Researcher: This site is a largely helical patch where greasy side chains sit among charged ones, so a binder must cover the former without burying the latter unpaired. The target is a response regulator transcription factor from Microbacteriaceae, possibly a single domain, and the binder is a nanobody, both numbered sequentially along the chain.

Target: LIATAAPHLGGRQTDDAERALADLTAREREIFQLIGQGRTNGEIAAALHLSDSTVKAHVGRVLSKLELRNRVDAVIRAYELGVVGH

Starting nanobody: QVKLEESGGGLVQAGRSLRLSCAASEHAFSSPLLGWFRQAPGKERESVAVILPIAEFTSYADSVKGRFTISRDNAKKTLYLQMNSLKPEDTAVYYCAAFDSSKGRFASWGQGTQVTVSS

Modeller: The structures are computed, and every verdict on binding is a prediction drawn from the modelled interface, not a measurement. Initially, binder L33, F37, V50 and F106 surround target I76, while P32, L33, L52 and F99 meet target Y79. Binder S47 hydrogen-bonds to target D73.

Researcher: The first trial combines S59E in CDR2 with S102Y, K103Q and F106V in CDR3. What happens?

Modeller: The set is predicted to be damaging. Binder S59 only grazes target R71 and V72, and S102 and K103 make no lasting contact. Shrinking F106 may uncover target I76, but the variant has no reliable pose to inspect.

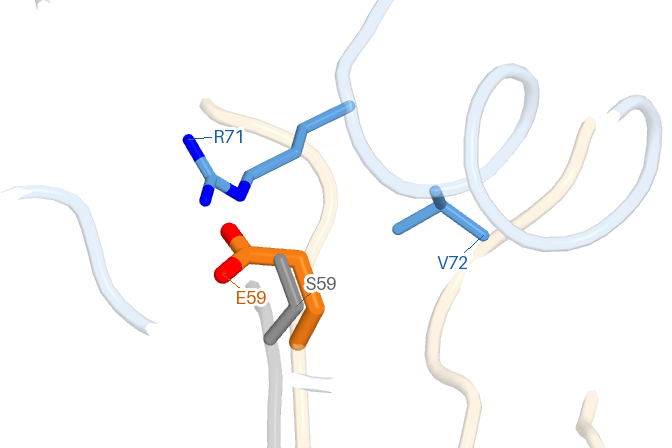
S59E beside target R71 and V72, with the old side chain gray, the new one orange and target residues blue. These views use one predicted model apiece and draw its polar contacts as dashes; the discussion ignores those that don't recur across predictions.

Researcher: What about L33K, F57E, S102G and G104F?

Modeller: They are predicted to be severely damaging, and the pose becomes uncertain. CDR1's L33 touches target I76 and Y79, CDR2's F57 lies against target G38, and CDR3's G104 brushes target E80. Putting charges at the nonpolar contacts is a plausible cost, though no edit is isolated.

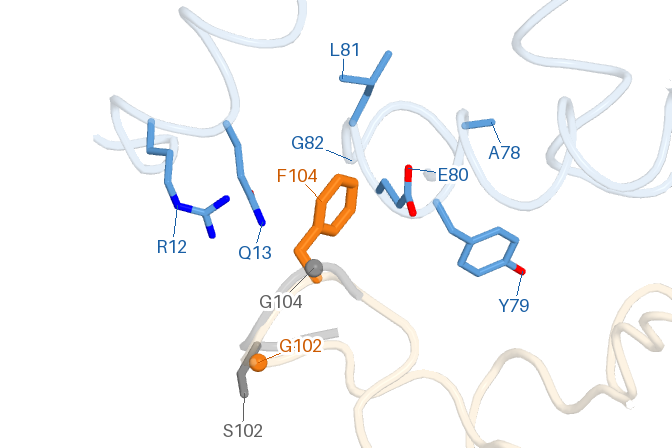
G104F and S102G laid onto the earlier pose, near target Q13, Y79 and E80.

Researcher: And S59E alone?

Modeller: That is predicted to be damaging. A glutamate might pair with target R71, which the serine hardly reaches, but no dependable pose emerges and the contacts do not explain the loss.

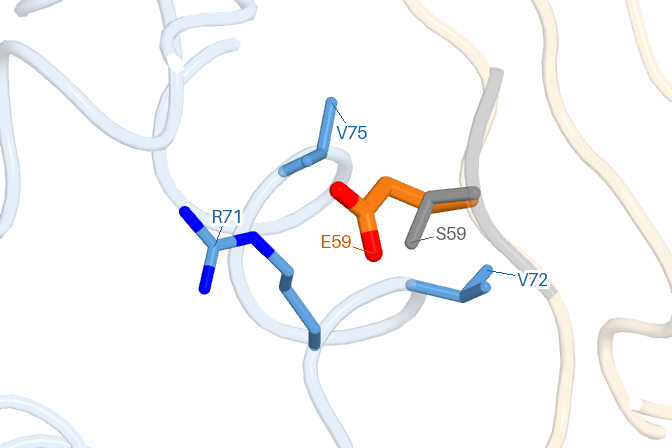
S59E laid onto the earlier pose, with target R71, V72 and V75.

Researcher: How do F99Y and S102G fare in CDR3?

Modeller: The prediction is heavily damaging. Binder F99 rests against target Y79 and E80, where an added hydroxyl may be hard to accommodate, and glycine could loosen the loop. Without a trustworthy pose, both ideas are conjecture.

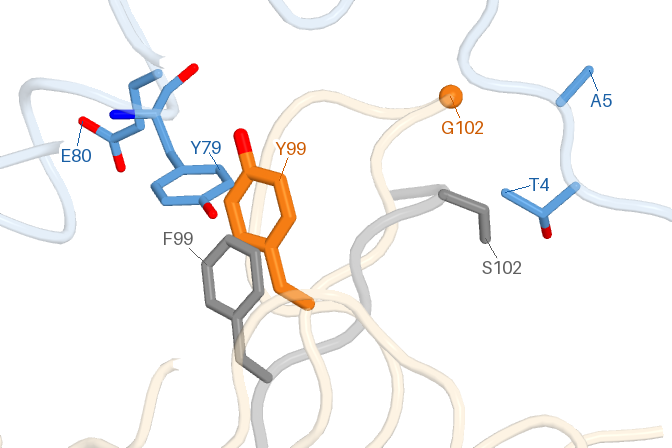
F99Y and S102G, with target T4, A5, Y79 and E80.

Researcher: Suppose V50L comes with F99Q?

Modeller: This pair is also predicted to be very damaging, with no settled pose. CDR2's V50 fits against target V72 and I76, so leucine may crowd it, while glutamine removes the ring beside target Y79. The starting design remains the incumbent.

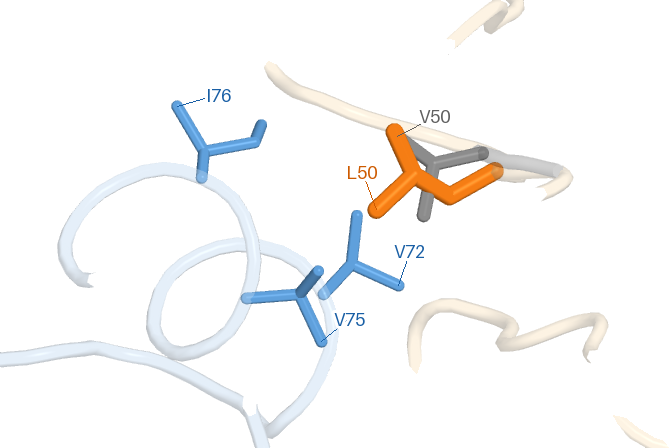
V50L with target V72, V75 and I76.

Researcher: What does P32S do in CDR1?

Modeller: It is predicted to be advantageous and is carried forward. The serine gives up proline's steady contact with target Y79, but binder V50 gains target V75 and binder L52 gains target Q37. Removing the rigid proline perhaps lets neighbouring residues settle better.

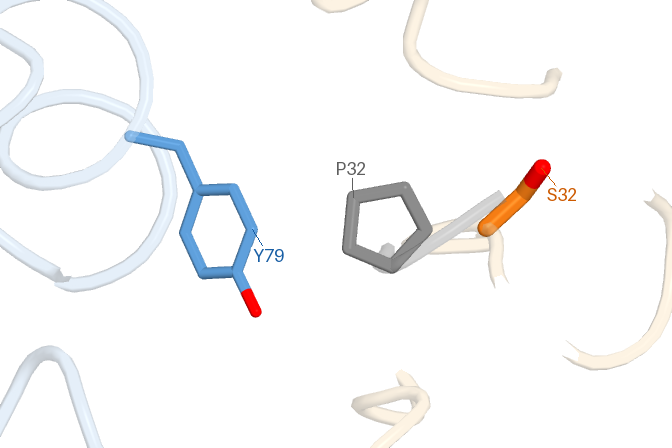
P32S beside target Y79.

Researcher: And L52N in CDR2?

Modeller: Advantageous too, by prediction, so it joins the incumbent. Leucine's contacts with target Q37 and Y79 give way to a hydrogen bond from asparagine to Y79. Binder F57 gains target Q37 and V75, while V50 loses V75. A small amide seems to suit the tyrosine's polar side and may leave F57 more room.

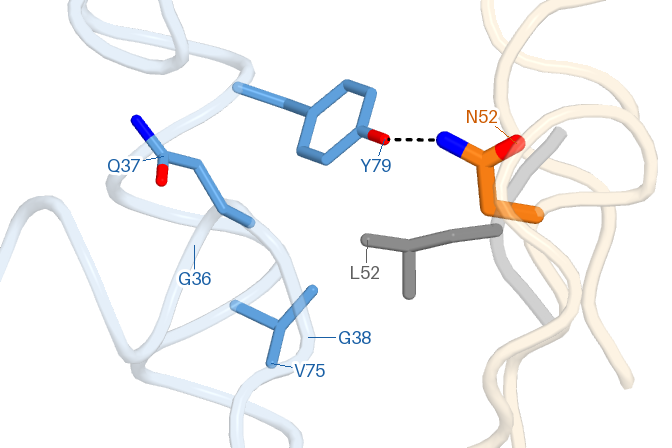
L52N with target Q37, V75 and Y79.

Researcher: What if CDR1 takes S32Y and L33F?

Modeller: Together they are predicted to be strongly damaging. Binder S32 only skims target Y79, and tyrosine finds no steady partner. F33 extends leucine's Y79 contact to target V75 and I76, so touching more residues need not mean fitting better.

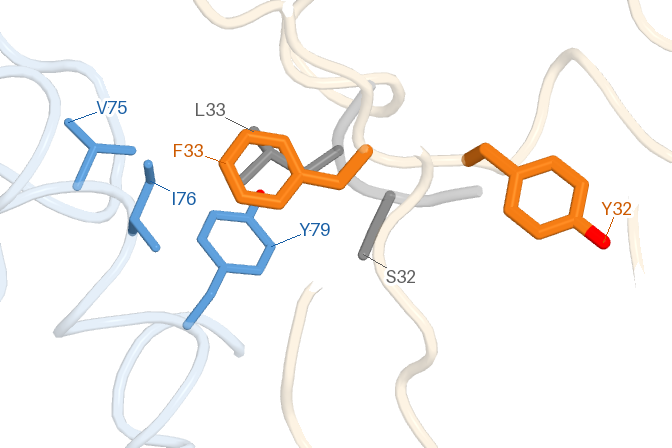
L33F and S32Y, with target V75, I76 and Y79.

Researcher: How about S32A, F57L, S59N and F106Y?

Modeller: A strongly damaging result is predicted, and the pose shifts. Binder L57 keeps target G38 but trades Q37 and V75 for R39. N59 leaves target V72, touches V75 and hydrogen-bonds to R71. Y106 stays on target I76, and A32 has no stable contact. Binder L33 and V50 also gain V75, and N52 bonds to the target's G36 backbone, yet these gains apparently fail to compensate.

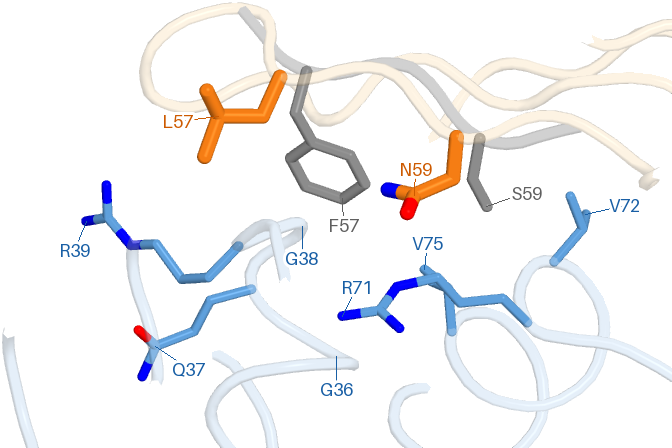
F57L and S59N, with target Q37, G38, R39, R71 and V75.

Researcher: And F57I by itself?

Modeller: It is predicted to be highly damaging. Isoleucine keeps target Q37 and G38 but misses V75, and binder S59 loses target V72, although the backbone of binder R45 gains a hydrogen bond to target R69. The flat ring probably spans this surface better than a branched chain.

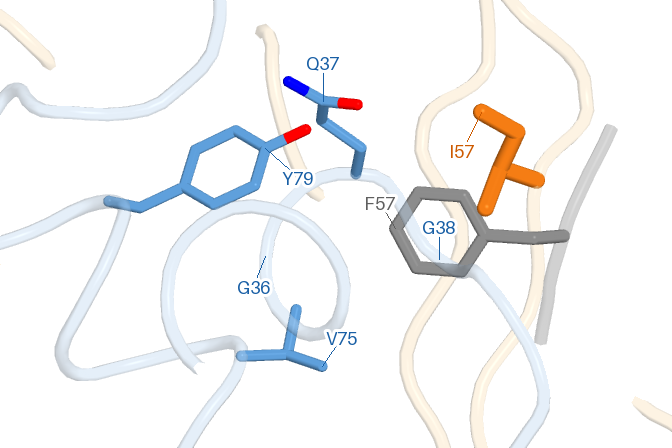
F57I with target Q37, G38 and V75.

Researcher: What comes of L33Y?

Modeller: The edit is predicted to be severely damaging. Leucine sits against target Y79, whereas the tyrosine variant cannot be placed reliably. As with F33, the ring may be too bulky.

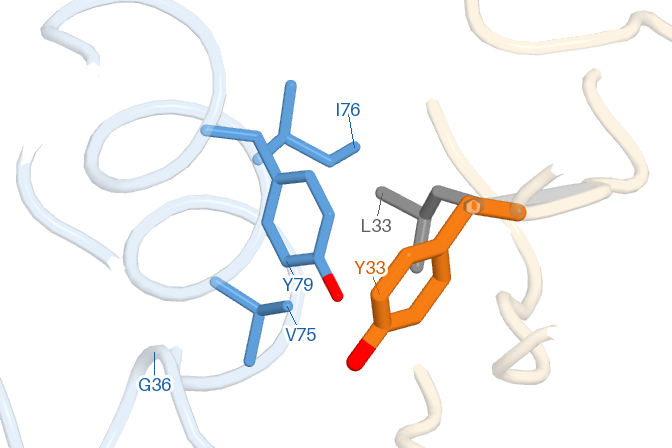
L33Y laid onto the earlier pose, with target V75, I76 and Y79.

Researcher: Does F106W change anything?

Modeller: It is predicted to be very damaging. Both rings touch target I76, so the contacts offer no explanation, though the larger indole may fit less well.

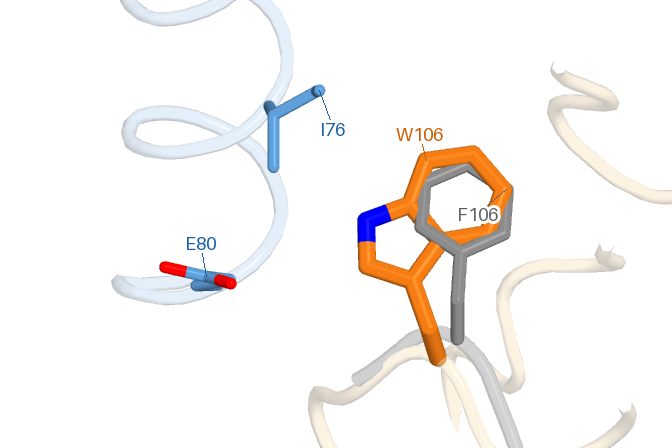
F106W with target I76 and E80.

Researcher: And L33G?

Modeller: Here the prediction is again heavily damaging, with the pose in doubt. Glycine removes the side chain that meets target Y79, probably leaving a gap.

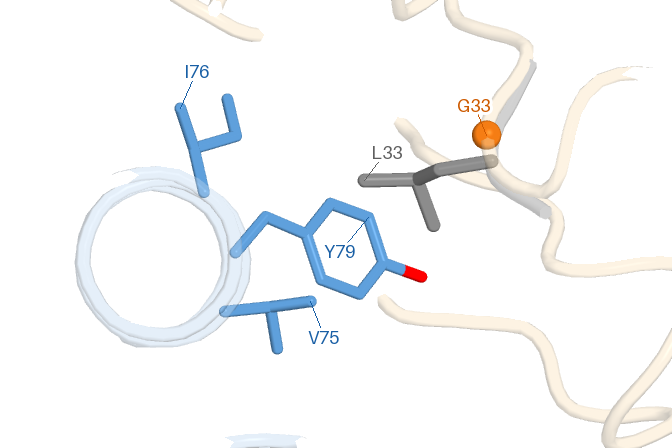
L33G with target V75, I76 and Y79.

Researcher: What about L33I?

Modeller: It is predicted to be damaging, though less so than tyrosine or glycine. Isoleucine retains the contact with target Y79, which suggests that branching matters as well as size. The incumbent still carries only P32S and L52N.

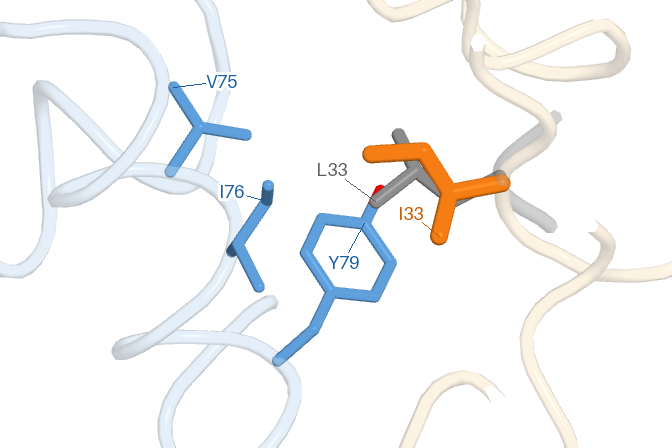
L33I with target V75, I76 and Y79.

Researcher: How does S59E fare alongside G104R?

Modeller: The pair is predicted to be advantageous, and both are kept. Where serine touches target V72, binder E59 also reaches V75 and forms a salt bridge with R71. Glycine scarcely meets target E80, but R104 lies along Q13, E80 and G82 and hydrogen-bonds to the L81 backbone. Framework E46 also gains a salt bridge to target R69. These pairings suit the patch's polar rim. However, S59E alone is predicted to be damaging in the starting design, so either G104R or the changed background could account for the difference.

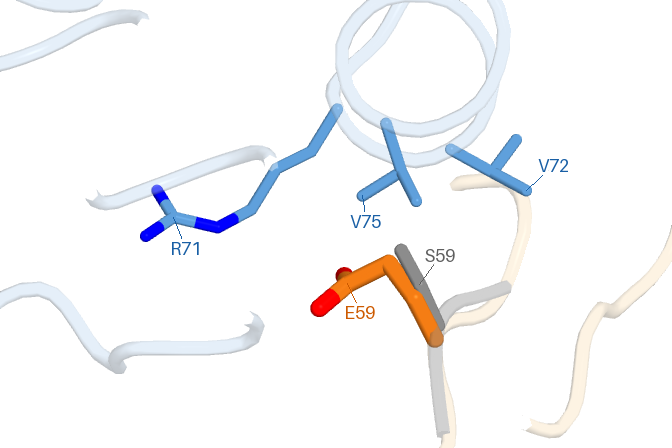
S59E with target R71, V72 and V75.

Researcher: What of P53R, A55S and E56G in CDR2, with K103L in CDR3?

Modeller: These are predicted to be advantageous and enter the incumbent. None of the positions holds a steady target contact before or after. Loop shape or overall charge might contribute, but the contacts cannot say.

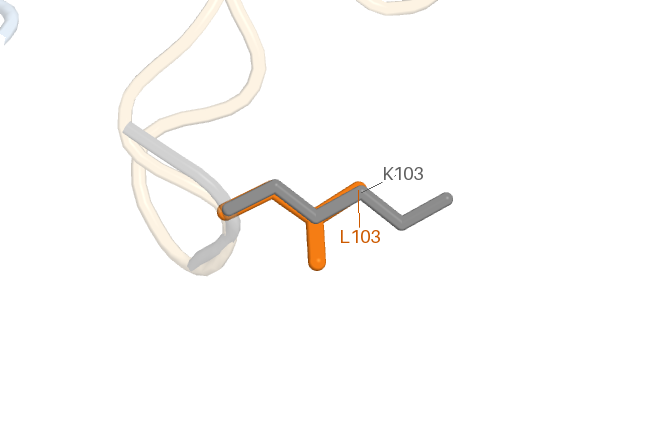
K103L, with no target residue close enough to be drawn.

Researcher: And S32R, V50L, E59Y and R104K?

Modeller: That combination is predicted to be strongly damaging. Binder R32 gains contact with target Y79 and a hydrogen bond to the V84 backbone, and L50 adds target V75. Y59 bonds to the target's G36 backbone but gives up the R71 salt bridge, while K104 loses arginine's hydrogen bonds to target Q13 and L81. At target R69, binder E44 and the R45 backbone replace E46, and binder F57 loses target V75. The lost polar pairings may outweigh the gains, though no single edit can be blamed.

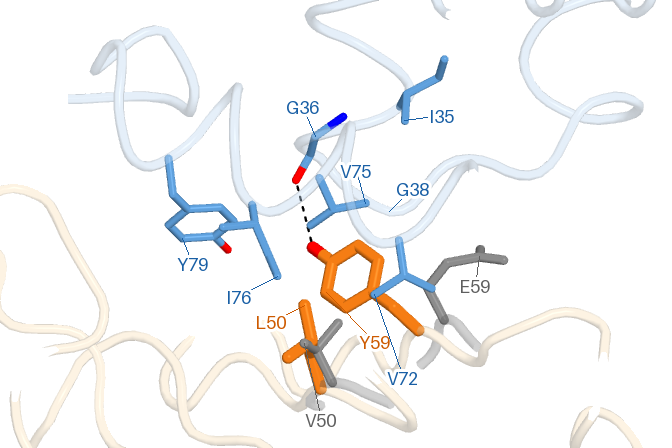
E59Y and V50L, with target G36, G38, V72, V75 and I76.

Researcher: Which design comes out best overall?

Modeller: The one carrying P32S, L52N, P53R, A55S, E56G, S59E, K103L and G104R. It is predicted to be greatly advantageous relative to the start, and its modelled interface is confident.

Final nanobody: QVKLEESGGGLVQAGRSLRLSCAASEHAFSSSLLGWFRQAPGKERESVAVINRISGFTEYADSVKGRFTISRDNAKKTLYLQMNSLKPEDTAVYYCAAFDSSLRRFASWGQGTQVTVSS

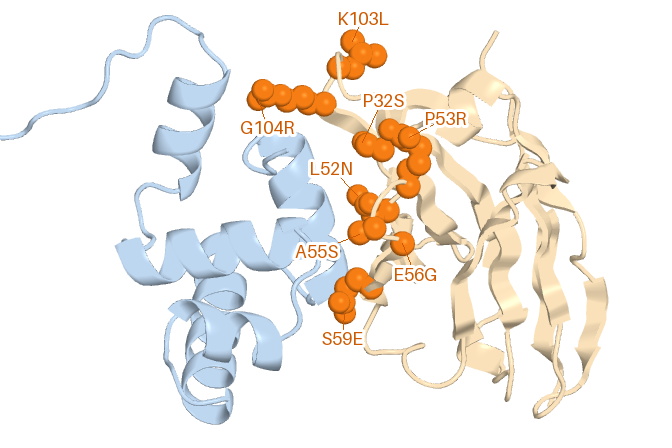
The whole final complex, with the target pale blue, the binder pale orange and side chains that differ from the start as orange spheres.

Researcher: So what does this target want from a binder?

Modeller: The predictions favor a closely fitted nonpolar centre with a polar rim. Binder F37, V50 and F106 cover target I76, L33 and F99 meet target Y79, and F57 spans target Q37, G38 and V75. Single edits support leucine at 33, phenylalanine at 57 and 106, serine at 32, and asparagine at 52 to hydrogen-bond with Y79. The case for V50 and F99 rests on combined edits.

Around that centre, the favored design pairs binder E46 and E59 with target R69 and R71, S47 with target D73, and R104 with target Q13 and the L81 backbone. E59 is supported only in the later background, alongside R104. The predictions argue against enlarging, removing or rebranching the side chain at 33, swapping the ring at 57 for a branched chain, enlarging the ring at 106, or assuming that extra contacts make a better fit.